# Side-chain recognition between a nanobody and an Xcc1710-like domain

The target is an Xcc1710-like domain-containing protein from Gammaproteobacteria.

Target sequence: MHFAEDRDIGEFAIRRYGPEGIEVNETLYPGPLLLTPERLETTGLPATLEALDEACLRPWLADRPEILLLGTGSRLRFPDPRLIAWVEAAGTGCEVMDTPAACRTWNILASDRRRVVALLFPL

Starting nanobody, numbered sequentially along the chain: QVQLVESGGGLVRTGGSLRLSCAASGSIRHLGARKWYRQAPGLQREWIATIFSRDPAYYASSVEGRFTGSRENEETVYLYLNNLEPEDTAVYYCEVFDYRSGRTYWGQGTQVTVSS

Here is the predicted structure of the unmutated complex.
Amino acid sequence: MHFAEDRDIGEFAIRRYGPEGIEVNETLYPGPLLLTPERLETTGLPATLEALDEACLRPWLADRPEILLLGTGSRLRFPDPRLIAWVEAAGTGCEVMDTPAACRTWNILASDRRRVVALLFPL
Amino acid sequence: QVQLVESGGGLVRTGGSLRLSCAASGSIRHLGARKWYRQAPGLQREWIATIFSRDPAYYASSVEGRFTGSRENEETVYLYLNNLEPEDTAVYYCEVFDYRSGRTYWGQGTQVTVSS
């Protein structure tokens, strides 16, 4: 899937996604990927949604971003309910969707300069 | 392009129950989970529940065990408020994220008042 939009998305624009990974700018990322308006990370992330916990998210949510955008892979899946409750109770909106939807949403939120943290699991 | 309307609030005695509803209309095909917040006088708005399409609702610790969320259909969700206490007095708001537009929509709120 290609995004042929003329938006100014900022530093990290998702250009395409597929079974091979998620392309941000000109680089393909085959594994889990974390994006903020200022950072892209591939290390220190859980390999699977089921391994996601508070410890992984805590550094990224310390500044209370508006939205944690969670892309769950090729299908909508749900993390531990206690994790979602923890994120929401700390004051960050948690939005859970499949990774294709999360990629599209990231580009929209980034182009609006929203304070978003996206954690994207591969298809 | 999305409107949310809450209803079901009212005056109830301590220990009583209410059912709140949140009806979405407009362009609803790309909505995220339906969320409930409340705001007591003089306090900040507080998240209390998230209702997904087919999974159990998720709750703030302050209401867990007393409040139950359910989804009727793509348009309408409910929040059942049980064993209400005076501290539950607040305006209750429904919220949804539209992941096609990136916009967050809020209802106007419904007042819940719990008397001693």

All structures and changes in binding described here are computed, and none has been confirmed by experiment.

## Aromatic contacts and the CDR1 lysine

Trial 1 introduces Y58V and F97H into the starting design, which serves as the template, the best design so far. In silico, the pair should lower affinity sharply. In the template, Y58 of CDR2 lies against the target's helical residues P81 and I84, while F97 of CDR3 rests on target E95, T105 and L109. Valine shortens one contact surface and histidine makes the other more polar. The variant has no reliable pose, and either mutation could be responsible.

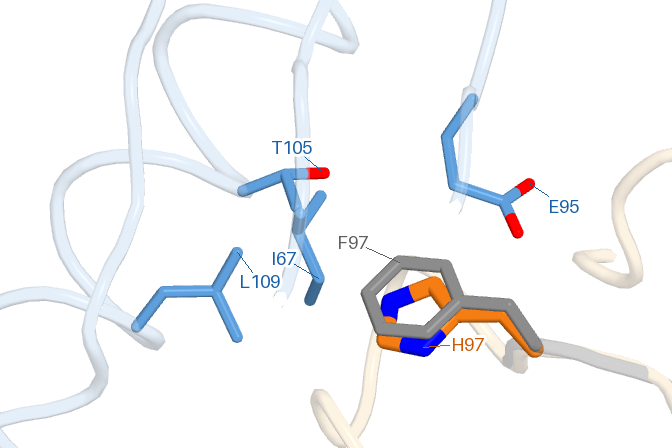
F97H, overlaid on the earlier pose near target I67, E95, T105 and L109, with the old side chain gray, the new one orange and target residues blue. Throughout, dashed lines are the polar contacts of just the one model drawn; the description keeps to bonds found in a majority of the models.

Trial 2 makes the CDR2 mutation D55I, which is predicted to reduce affinity compared with the template. Both aspartate and isoleucine touch F78, in a target loop. Binder W47 gains a contact with target A89, but binder F52 loses target V96. A hydrophobic residue would seem a natural partner for F78, yet this branched one may shift CDR2 at its neighbor's expense.

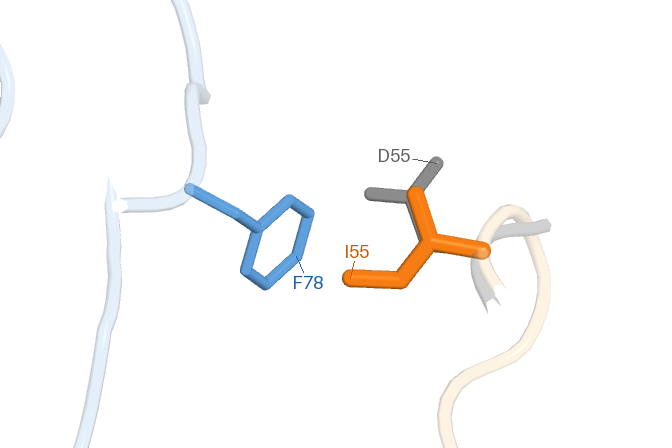
D55I beside target F78.

Trial 3 combines K35D and Y99A, and the predicted binding outlook is strongly negative. K35 of CDR1 normally forms salt bridges with target E88 and E95 and a hydrogen bond to the backbone of target C94. Aspartate would put a negative charge beside those two acids. In CDR3, alanine removes the ring that meets target M97 and A101. Charge repulsion is a plausible cause, but no dependable pose emerges and the effects cannot be separated.

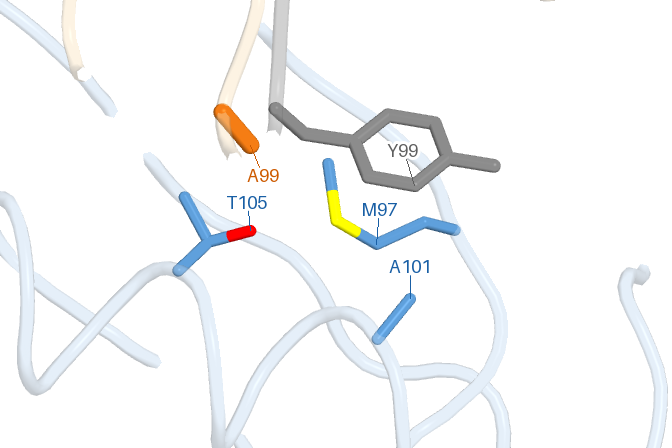
Y99A, overlaid on the earlier pose near target M97, A101 and T105.

Trial 4 pairs F52W with Y58K in CDR2, and the model finds affinity greatly weakened. F52 touches target F78, I84 and V96, whereas tryptophan here touches L76 and F78. The lysine at 58 keeps target P81 and reaches F78, but gives up I84. Framework residues Y37 and W47 gain contacts with target E88 and I84 respectively, while K35 stops packing against E88. A charge on this nonpolar patch may be costly, though the trial isolates neither mutation.

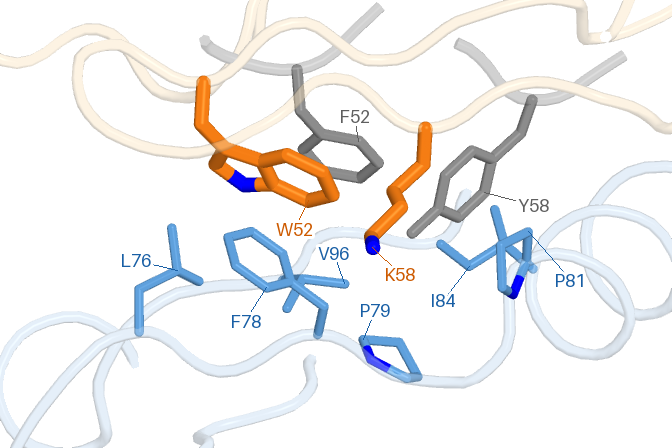
F52W and Y58K among target L76, F78, P81, I84 and V96.

In trial 5, owing to D55F and G102D, the complex is expected to weaken markedly. Phenylalanine adds bulk beside target F78. Aspartate replaces a CDR3 glycine whose backbone hydrogen-bonds to target R114. An acid might seem to suit that arginine, but glycine can adopt backbone angles that other residues resist. With no trustworthy pose, both crowding and backbone strain remain conjectures.

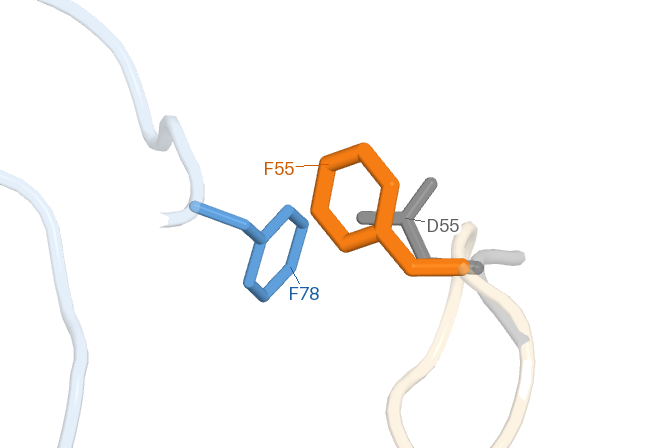
D55F, overlaid on the earlier pose beside target F78.

Trial 6 makes K35H and R100S, which in silico should lower affinity severely. Histidine is shorter than lysine and mostly uncharged at neutral pH, so it is a poor substitute between target E88 and E95. R100 of CDR3 only grazes target I108. The lysine therefore looks the greater loss, although the model cannot place this variant with confidence.

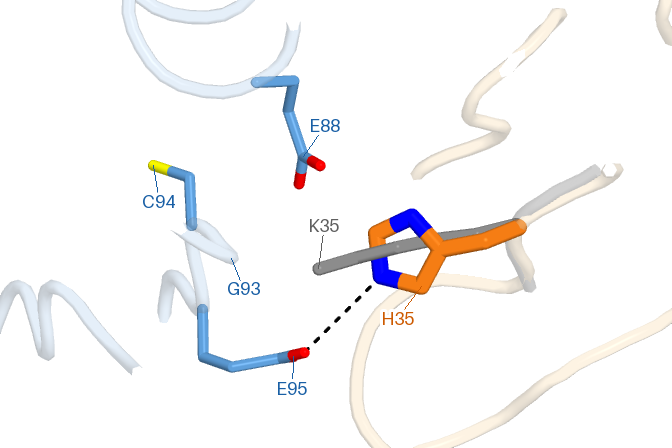
K35H near target E88, G93, C94 and E95.

Trial 7 combines K35L and D55M, and is predicted to reduce affinity greatly relative to the template. Leucine can supply neither the salt bridges nor the hydrogen bond of K35, and methionine brings a flexible nonpolar chain toward target F78. Again no convincing pose results. Replacing K35 with an acidic, a largely neutral or a hydrophobic residue has given the same outcome, which suggests that its charge matters, though a second mutation was always present.

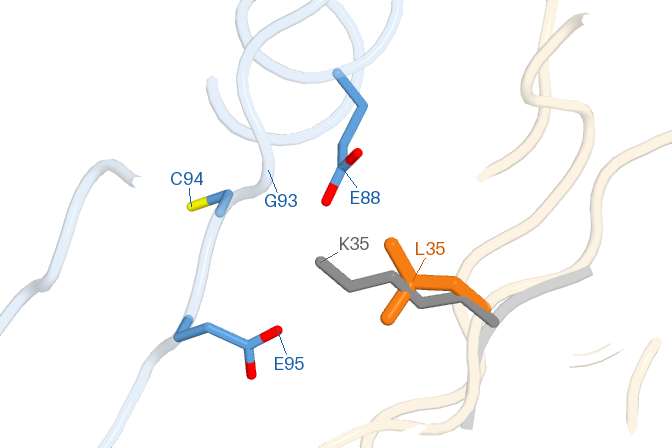
K35L, overlaid on the earlier pose near target E88, G93, C94 and E95.

## The target strand and the F78 loop

Trial 8 tests F97V alone, and the modelled binding outlook is about neutral. The ring's packing on target E95, T105 and L109 gives way to glancing contacts with I67, E95 and L109. Binder Y99 also loses target A101 and its backbone hydrogen bond to T105. In return, binder A33 gains a backbone hydrogen bond to target E95, binder T50 a hydrogen bond to E88, and binder W47 a contact with A89. The binder's own E95 also ceases to sit close to the like-charged target E95. These changes may cancel, and the template keeps F97.

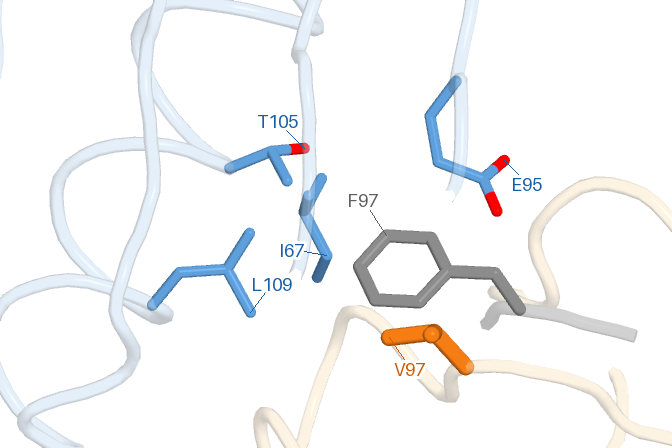
F97V near target I67, E95, T105 and L109.

Trial 9 introduces R54S and P56I in CDR2, and the calculation points to improved affinity. Neither arginine nor serine at 54 makes a lasting contact. P56 makes none either, but isoleucine reaches target F78, while binder D55 lets go of F78 and binder F52 loses target I84. A hydrocarbon side chain is a more natural partner for the ring than aspartate, which may explain the gain, although R54S could contribute. Both mutations enter the template.

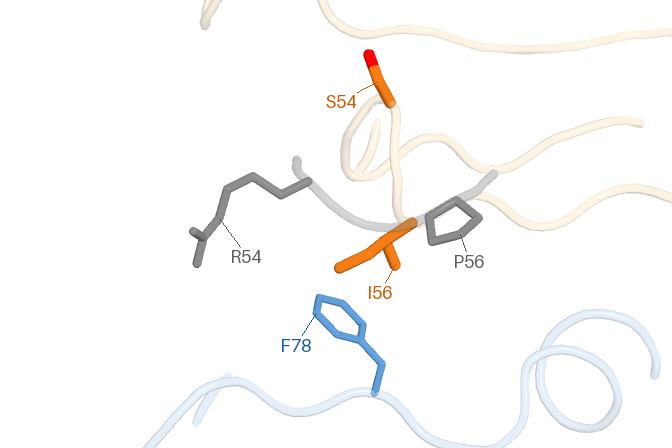
P56I and R54S, with target F78.

In trial 10, with Y99S, the complex is predicted to strengthen. In the current template, the tyrosine packs against target M97 and T105 and makes a backbone hydrogen bond to T105. Serine gives up the packing on T105 but retains M97 and the hydrogen bond. The position evidently needs no ring, though the contacts do not explain why serine does better. Y99S is carried forward.

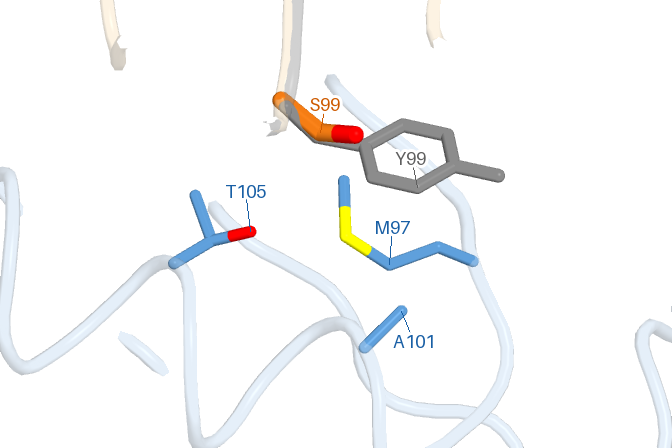
Y99S near target M97, A101 and T105.

Trial 11 makes F52L, which in silico should leave affinity essentially unaltered. Leucine touches target F78 just as phenylalanine does, although binder I56 loses its contact with that ring. A medium-sized hydrophobic residue seems enough to match phenylalanine here, and the template is unchanged.

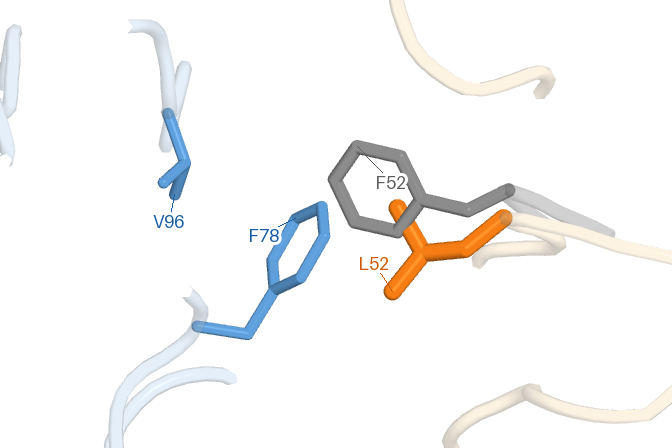
F52L near target F78 and V96.

Trial 12 makes I56L, which is predicted to reduce affinity compared with the template. Both isomers pack against target F78, so the contacts do not account for the difference. Isoleucine branches closer to the backbone, and may fit the ring or steady CDR2 better. I56 stays.

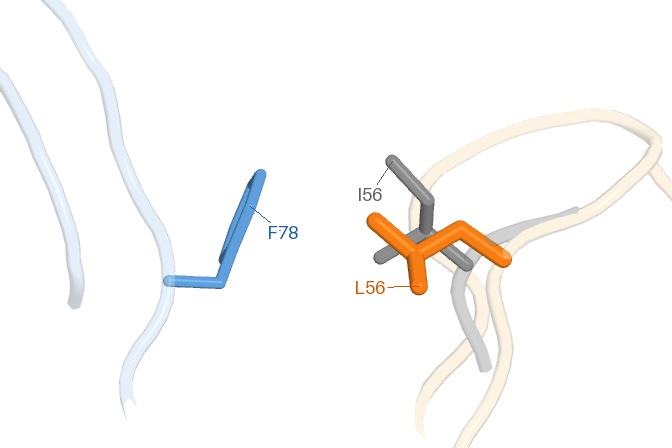
I56L beside target F78.

Trial 13 tests F52W on its own, and the computed binding outlook is positive. Phenylalanine in this template touches only target F78, whereas the larger indole also reaches L76 in the same loop and V96 in the strand. Spanning this hydrophobic surface probably supplies the gain. The loss in trial 4 may thus have come from Y58K, although the template has changed since. F52W is carried forward.

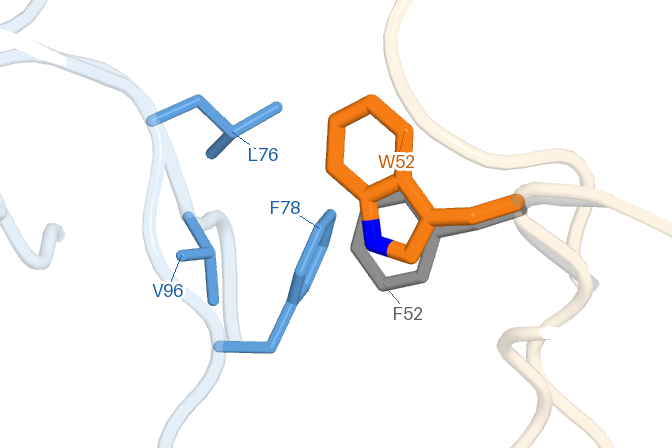
F52W with target L76, F78 and V96.

## The target helices and the CDR3 backbone

Trial 14 combines Y58F and G102S, and the model indicates much weaker affinity. Phenylalanine keeps the tyrosine's contacts with target P81 and I84 and adds F78. Serine at 102 packs against target I108 and L109, but the glycine's backbone hydrogen bond to R114 is gone, and binder F97 trades target L109 for M97. A displaced CDR3 is a reasonable explanation, consistent with the result for the pair containing G102D. A role for the missing tyrosine hydroxyl cannot be excluded.

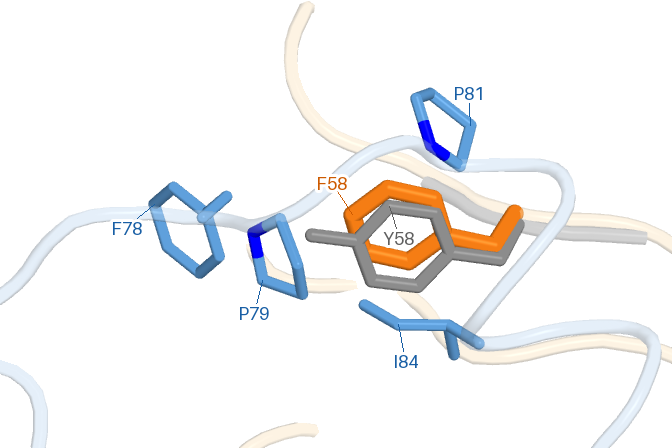
Y58F near target F78, P79, P81 and I84.

In trial 15, with S99P and T104G in CDR3, the complex is expected to hold about as well as before. Proline retains the contact with target M97 and the backbone hydrogen bond to T105, and adds packing on T105. Glycine loses only the threonine's faint touch on target R114. Proline has no amide hydrogen, so the bond presumably uses the carbonyl of residue 99. Neither mutation is kept.

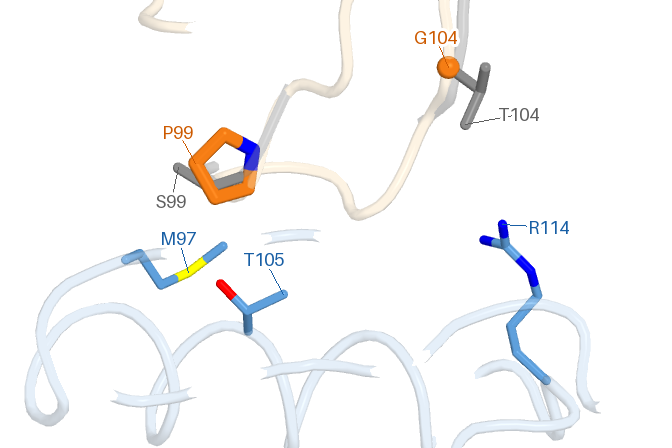
S99P and T104G near target M97, T105 and R114.

Trial 16 makes T104Y, which in silico should have little effect on affinity. Where threonine merely brushes target R114, tyrosine lies against target I67 and E95 and hydrogen-bonds to E95. These added contacts bring no clear benefit, perhaps because partly burying a glutamate offsets them. The template keeps T104.

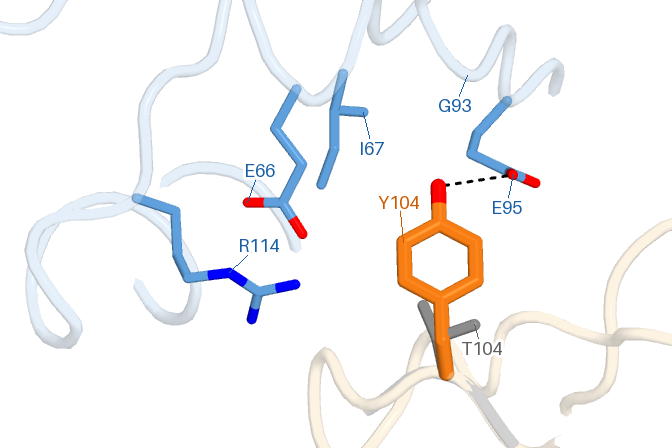
T104Y near target E66, I67, G93, E95 and R114.

## What the target asks of a binder

The best design is that of trial 13, carrying F52W, R54S, P56I and Y99S. It is predicted to bind far better than the starting nanobody, and its interface is modelled with confidence.

Final sequence: QVQLVESGGGLVRTGGSLRLSCAASGSIRHLGARKWYRQAPGLQREWIATIWSSDIAYYASSVEGRFTGSRENEETVYLYLNNLEPEDTAVYYCEVFDSRSGRTYWGQGTQVTVSS

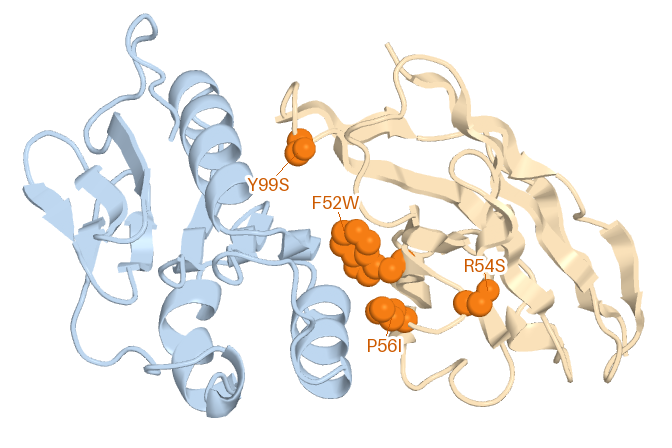
The whole final complex, with the target pale blue, the binder pale orange and the side chains that differ from the start as orange spheres.

The predictions favor a lysine at binder position 35, bridging target E88 and E95 and bonding to the backbone of C94. Around target F78 they favor hydrophobic residues of particular shapes: tryptophan at 52, broad enough to reach L76 and V96, and isoleucine rather than leucine at 56. Along the neighboring target helix, binder Y58 covers P81 and I84, framework W47 covers A85 and E88, and framework E64 forms a salt bridge with R82. The latter two binder positions were never varied.

In CDR3, the predictions favor a compact residue at 99 that keeps the backbone bond to target T105, and glycine at 102 for the backbone bond to R114. Position 97 accepted phenylalanine or valine, and position 104 is permissive.

Isoleucine at 55 is best avoided. So, more tentatively, is replacing K35, Y58 or G102, since each was changed only alongside another mutation, always with a large predicted loss. Extra contacts alone are a poor guide: on this target, the predictions reward well-fitted packing around F78 that leaves the salt bridges and backbone hydrogen bonds in place.